Interviewer: What is the target?

Designer: A bacterial HicB family antitoxin from a type II toxin-antitoxin system, or possibly one domain of it.

Interviewer: Where is the site? Here are the sequences.

Target: MKQPVQTSLKEGVNFIKLNRLPNKKLLSPLDAIVEPDDDGYIARTTDLPLYSFGDDIVEAVDSLKHEIESLYNDLMENDEFTEDWLRIKSFLKERITDFP

Starting nanobody: QVQLVESGGGLVQAGGSLRLSCAASGFTVSSYNMYWYRQAPGKEREWVAAINRYSGSTRYADSVKGRFTISRDNAKNTVYLQMNSLKPEDTAVYYCNVEILSPSSGFKDYWGQGTQVTVSA

Folding the sequences together gives this model.
Amino acid sequence: MKQPVQTSLKEGVNFIKLNRLPNKKLLSPLDAIVEPDDDGYIARTTDLPLYSFGDDIVEAVDSLKHEIESLYNDLMENDEFTEDWLRIKSFLKERITDFP
Amino acid sequence: QVQLVESGGGLVQAGGSLRLSCAASGFTVSSYNMYWYRQAPGKEREWVAAINRYSGSTRYADSVKGRFTISRDNAKNTVYLQMNSLKPEDTAVYYCNVEILSPSSGFKDYWGQGTQVTVSA
Repeated sequence: MKQPVQTSLKEGVNFIKLNRLPNKKLLSPLDAIVEPDDDGYIARTTDLPLYSFGDDIVEAVDSLKHEIESLYNDLMENDEFTEDWLRIKSFLKERITDFP
Repeated sequence: QVQLVESGGGLVQAGGSLRLSCAASGFTVSSYNMYWYRQAPGKEREWVAAINRYSGSTRYADSVKGRFTISRDNAKNTVYLQMNSLKPEDTAVYYCNVEILSPSSGFKDYWGQGTQVTVSA
């Protein structure tokens, strides 16, 4: 259980679109939320069960992008997953591709 | 098997220091975000510190900022919590935590058994 995962729709919450990934091609934007948490920030996806954090918005978002790529890599290794995770795999396959 | 074993707790006077260790097995500490939590008697478990697996940046609860430092030693597969300028209100059982995704069985939180820290006035 992670205390920083709490969501708020009050002041300081920003809805953003992720348009690029650090090491993979993003075929369509991914939705994320960035919110302050104490003196830092939490960034999380809206369509995936992922979050990360950092001292500022840029760091939190960059770390979230790495989390997305890690999940992509894990799910593309095989198809031995539950139906819920296979749906997440399909979501990612439609939106992310490896660079040749 | 994922295991987390905390150590280094004890009795210390206010103003003193302790270094907690979390020895991990079954996974590589540098591959996951790692956390410290604590629980005082009669209170809910509260987050204390985190270290980000990608950036290595650290975050702290307001109550411990400037006094506590989380770090990791990848060669020893161990996470640390350096606690300085300890106060009686830091008295708690301290827990190391990791959340690991297993798509075949879902997200799982792993906790150590905890180490007691007692700070006397």

Designer: It spans the target's N-terminus, the strand carrying F53 and the helices carrying E67 and W85. Numbering is sequential along each chain, not by an antibody scheme. All structures and effects on binding here are computed predictions, not measurements.

Interviewer: Take R53N in the binder's CDR2. The arginine forms a salt bridge with target E67 and a hydrogen bond with S70.

Designer: It is expected to enhance affinity, and becomes the parent sequence. The asparagine hydrogen-bonds to target S63 and E67, so a neutral polar group can apparently serve here.

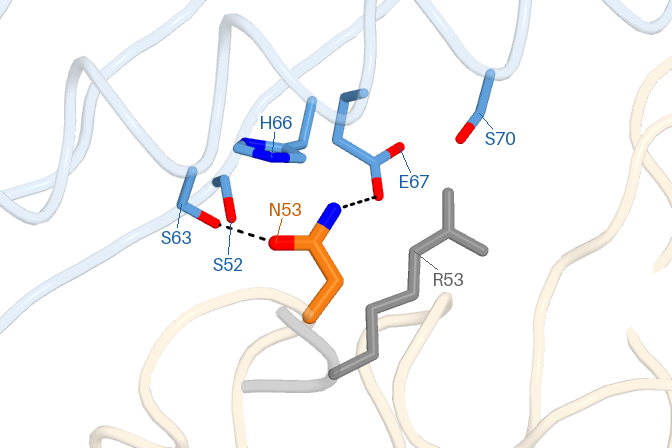
R53N near target S63, E67 and S70, with the old side chain gray, the new one orange and target residues blue. The close-ups each come from a single predicted structure, whose polar contacts are dashed; a bond that most other predictions lack is treated as absent in the text.

Interviewer: What about N53R+Y54F? The asparagine gives up those bonds, and the tyrosine lies against target E59, D62, S63 and H66.

Designer: This mutant is more likely to bind, by the model, and is carried forward. The pose shifts, the salt bridge to target E67 returns, and the phenylalanine rests on H66 and E67. Only Y54F now differs from the start, suggesting that the ring does better without its hydroxyl.

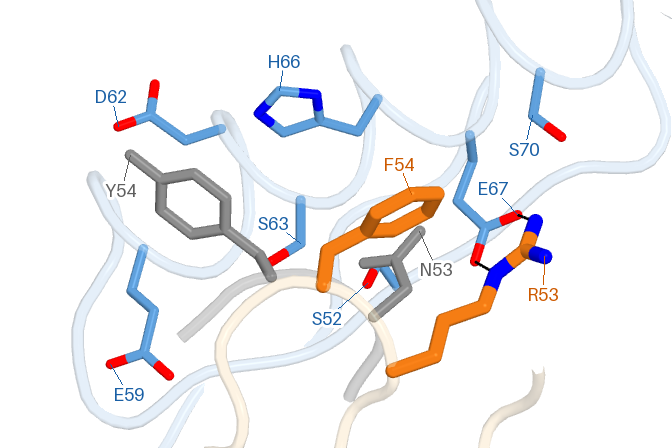
N53R+Y54F near target S63, H66 and E67.

Interviewer: And Y35W+A50L+R53T+D109T? Binder Y35 contacts target K2, Y51 and F53, and A50 also touches F53. Binder R53 and D109 pair with target E67 and K2.

Designer: It is expected to reduce affinity sharply. No reliable pose emerges. Crowding around target F53 is plausible, but the four substitutions cannot be separated.

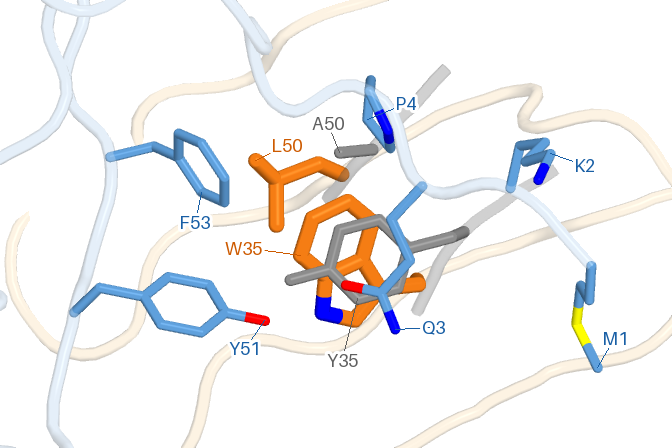
Y35W and A50L near target K2, Y51 and F53.

Interviewer: Try Y35P, in CDR1. The tyrosine lies against target K2 and F53 and hydrogen-bonds to target Y51.

Designer: The model makes binding less likely. Proline keeps no lasting contact, probably because it lacks both the aromatic ring's reach and the hydroxyl.

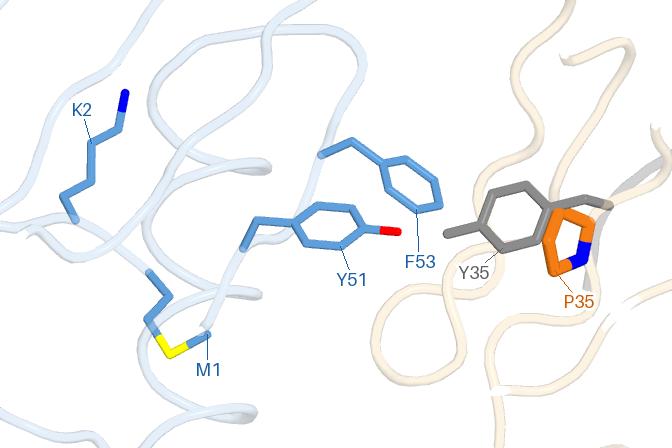
Y35P near target K2, Y51 and F53.

Interviewer: In CDR3, binder G106 just grazes target W85. What does G106Q do?

Designer: Expected affinity is about the same, so the parent sequence stays. The glutamine finds no steady partner.

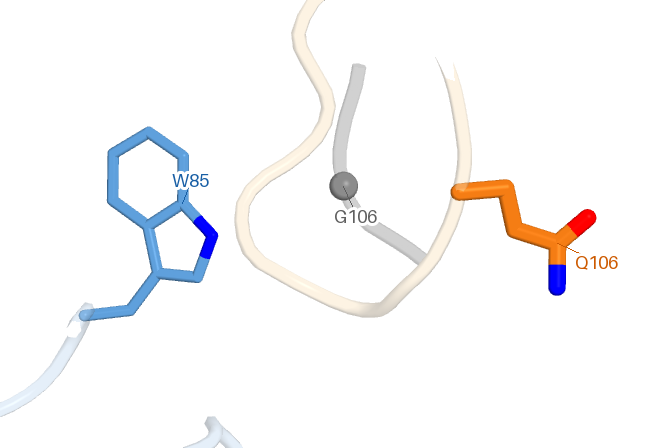
G106Q near target W85.

Interviewer: How about P103D? That proline nestles among target D74, L75, F81 and W85.

Designer: It is far less likely to bind, by the model. Backbone hydrogen bonds to target T82 and W85 replace the packing. A carboxylate probably suits this largely hydrophobic patch poorly, and the loop loses proline's rigidity.

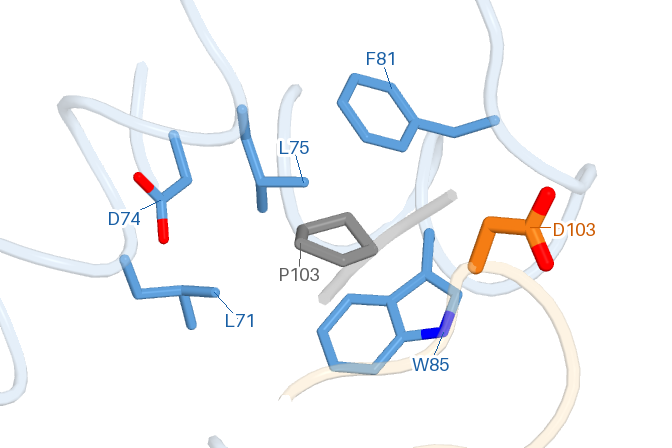
P103D near target D74, L75, F81 and W85.

Interviewer: Binder N97 hydrogen-bonds to target K2. What happens with N97D?

Designer: The substitution is expected to reduce affinity, although it makes a salt bridge to that lysine. Binder R59 trades its bridges to target D39 and D55 for one to D37. Extra negative charge may be unwelcome against this acidic target.

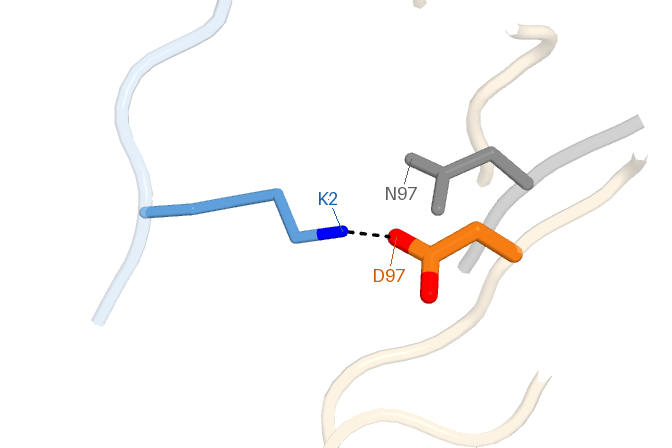
N97D near target K2.

Interviewer: Consider Y35L+R53K+R59N+D109A. Binder Y35 touches target K2, Y51 and F53, while R53 and D109 pair with target E67 and K2. Binder R59 contacts target D37, D39, G40, F53 and D55.

Designer: A large drop in affinity is expected, and the model cannot place the binder confidently. So many contacts are altered that no single cause stands out.

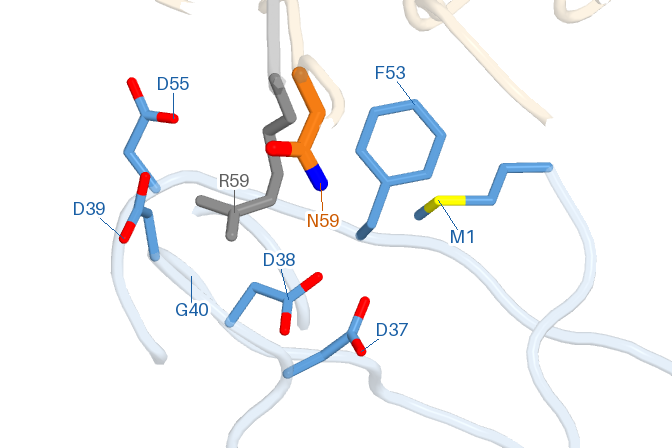
R59N near target D37, D39, F53 and D55.

Interviewer: What of N33V, where the CDR1 asparagine leans on target F53?

Designer: Binding becomes much less likely, by the model, with no dependable pose. Valine's branched shape or lack of polarity may be responsible, but the contacts do not settle it.

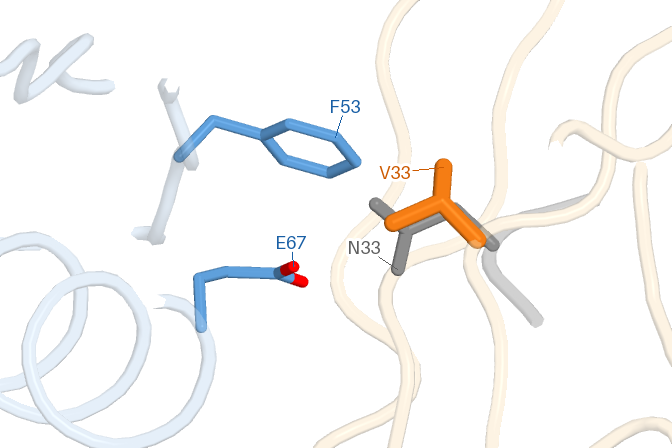
N33V near target F53 and E67.

Interviewer: And R53H+F54R? The arginine pairs with target E67, and the phenylalanine covers H66 and E67.

Designer: This pair is expected to reduce affinity greatly. The placement turns uncertain. Moving the positive charge along by one residue apparently cannot preserve the contact with this helix, though either substitution could be responsible.

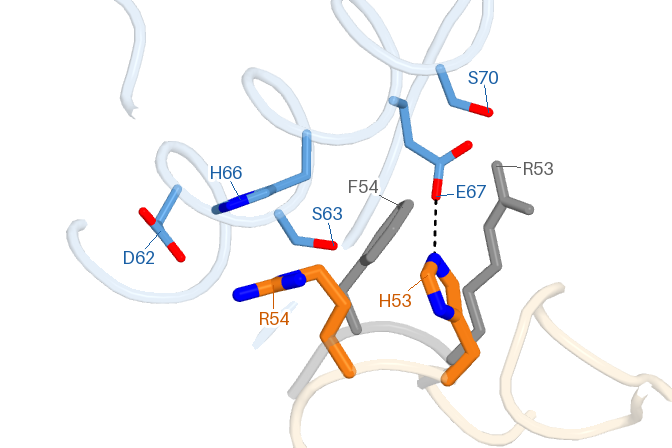
R53H+F54R near target H66 and E67.

Interviewer: What about R53K alone, at that salt bridge to target E67?

Designer: The mutant is far less likely to bind, by the model, and has no convincing pose. Charge alone seems insufficient. Arginine and asparagine both end in flat groups that form several hydrogen bonds, a geometry lysine lacks.

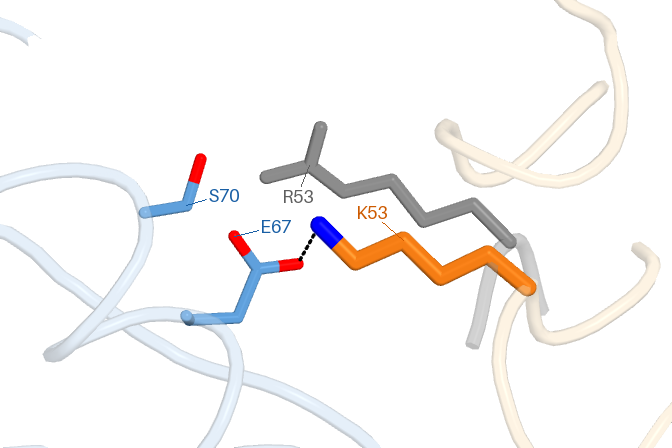
R53K near target E67 and S70.

Interviewer: Take Y35F+A50G+I51Y+G106Y. Binder Y35 bonds to target Y51 and, like A50, touches target F53. Binder I51 and G106 only brush target F53 and W85, respectively.

Designer: Together they are expected to reduce affinity. Binder F35 keeps its packing but loses the hydrogen bond, G50 loses contact, and the tyrosine at 51 remains peripheral. Binder Y106 gains target P49, D84, W85 and I88, while P103 loses L75 and W85. The losses may outweigh that gain.

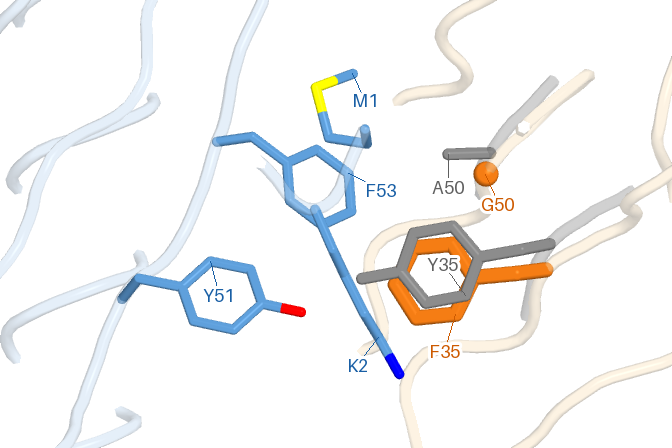
Y35F and A50G near target Y51 and F53.

Interviewer: How does N52H+F54V+S57Q+F107I fare? Binder N52 hydrogen-bonds to target S52 and the F53 backbone, and S57 to target E59. Binder F54 rests on target H66 and E67, and F107 on target P49 and W85.

Designer: The model rates binding much less likely and offers no trustworthy pose. Two hydrogen-bonding residues and two rings change together, so the cause is unresolved.

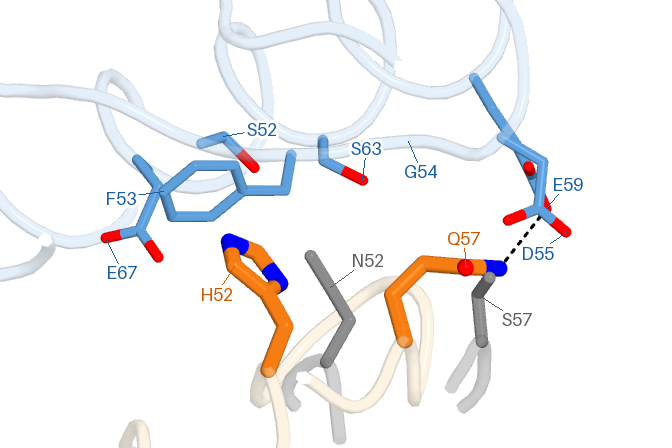
N52H and S57Q near target S52, F53 and E59.

Interviewer: And F54L, replacing the ring that lies on target H66 and E67?

Designer: Affinity is expected to fall steeply. Leucine touches target S63 and H66 but leaves E67. Since tyrosine and phenylalanine both fit, this surface probably favors a flat aromatic ring.

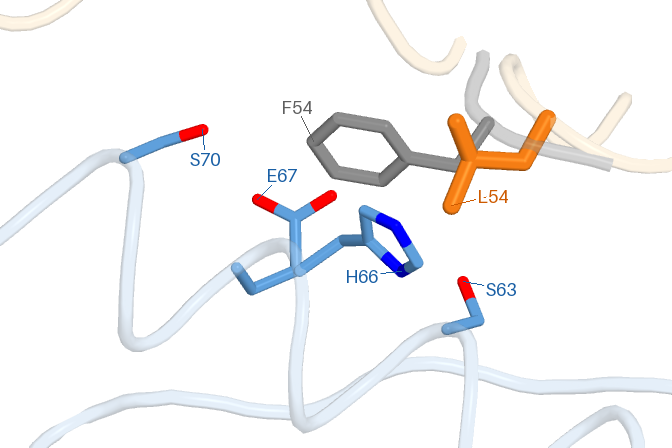
F54L near target S63, H66 and E67.

Interviewer: What does D109P do? This CDR3 aspartate has a salt bridge to target K2.

Designer: It is expected to enhance affinity, giving a new parent sequence. Proline makes no stable contact, and binder N97 loses its bond to target K2. However, binder L101 gains target D74 and F107 gains target L50. Proline may set the loop's shape, or shedding negative charge may help.

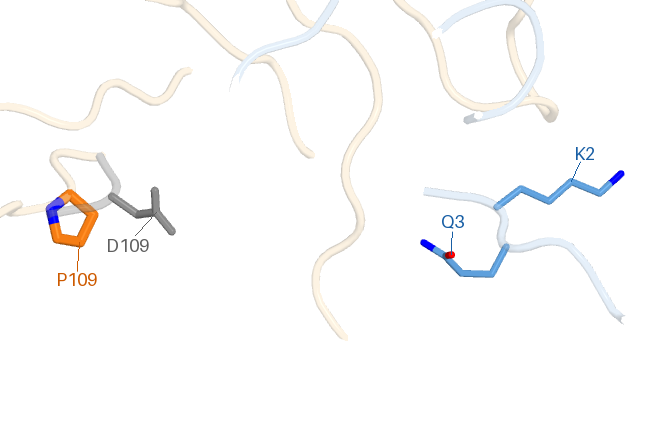
D109P near target K2 and Q3.

Interviewer: Binder S105 hardly reaches target W85. What about S105M?

Designer: By the model, it is about as likely to bind, and is not kept. The methionine finds nothing lasting to rest against.

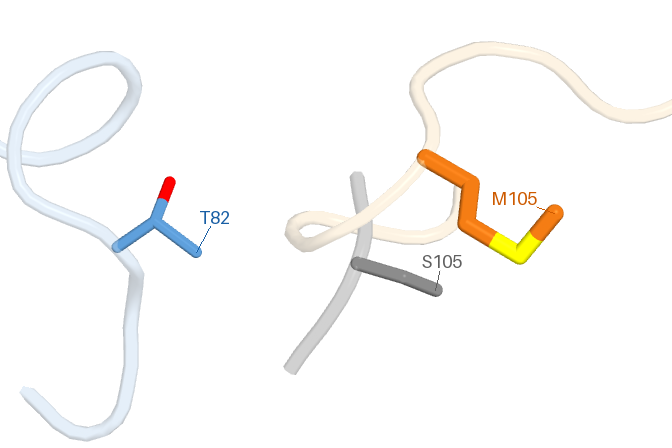
S105M near target T82.

Interviewer: And A50L by itself, where the alanine sits against target F53?

Designer: It is expected to reduce affinity substantially. Leucine still touches that ring, but binder Y35 loses its hydrogen bond to target Y51, and R59 its bond to the target D37 backbone. The extra bulk probably displaces its neighbors.

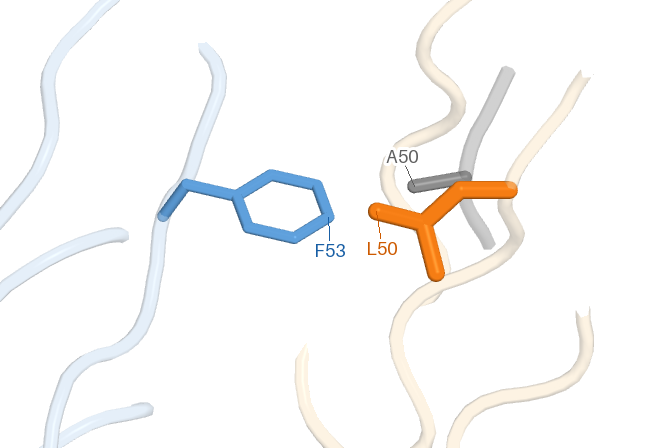
A50L near target F53.

Interviewer: Consider I51V+R59M+S105M+G106W. Binder I51 skims target F53, R59 bonds to target D37 and touches F53, and S105 and G106 graze target W85.

Designer: This mutant is more likely to bind, by the model, and is adopted. Binder M59 lies against target M1, G40 and F53, while W106 covers target P49, D84, W85 and I88. Binder V51 stays peripheral, and M105 makes a backbone hydrogen bond to target W85. Broader nonpolar packing is the likely reason, but no one substitution can be credited. S105M alone was neutral, and tyrosine at 106 made the same contacts in a less favored mutant.

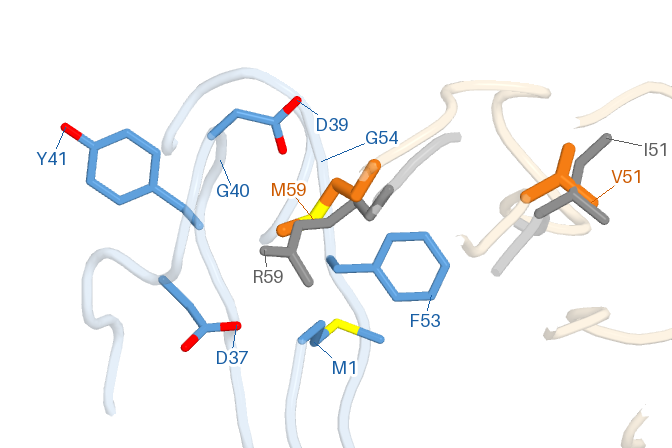
R59M and I51V near target M1, G40 and F53.

Interviewer: Which design is best overall?

Designer: That one, with I51V+Y54F+R59M+S105M+G106W+D109P relative to the start. It is far more likely to bind than the starting nanobody, by the model, and its interface is predicted with confidence.

Final nanobody: QVQLVESGGGLVQAGGSLRLSCAASGFTVSSYNMYWYRQAPGKEREWVAAVNRFSGSTMYADSVKGRFTISRDNAKNTVYLQMNSLKPEDTAVYYCNVEILSPSMWFKPYWGQGTQVTVSA

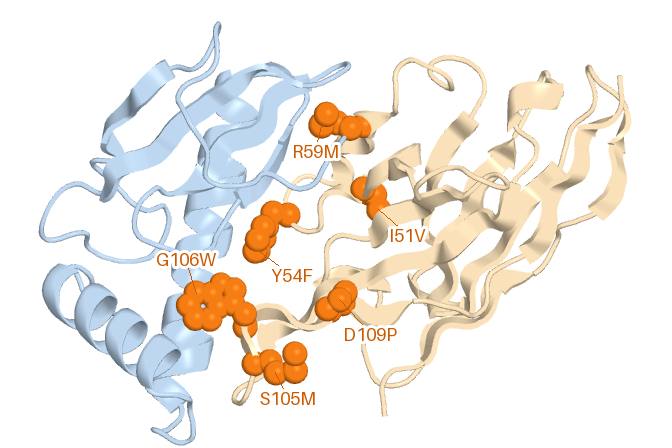
The final complex, with the target pale blue, the binder pale orange and side chains that differ from the start as orange spheres.

Interviewer: So what does this target want from a binder?

Designer: The predictions favor a close fit around target F53, with binder N33, Y35 and a small A50, and N52 bonding to the strand. Along the target's H66 helix, they favor binder R53 facing E67, an aromatic ring at 54, and S55 and S57 bonding to target E59. Around target F81 and W85, they favor a largely nonpolar CDR3 with L101, P103 and F107. Proline suits binder position 109, while M59 and W106 are supported only in combination.

They disfavor lysine at binder position 53, leucine at 50 or 54, valine at 33, proline at 35 and aspartate at 97 or 103. Salt bridges to target K2 appear dispensable, and preserving shape seems to matter more than adding charge pairs.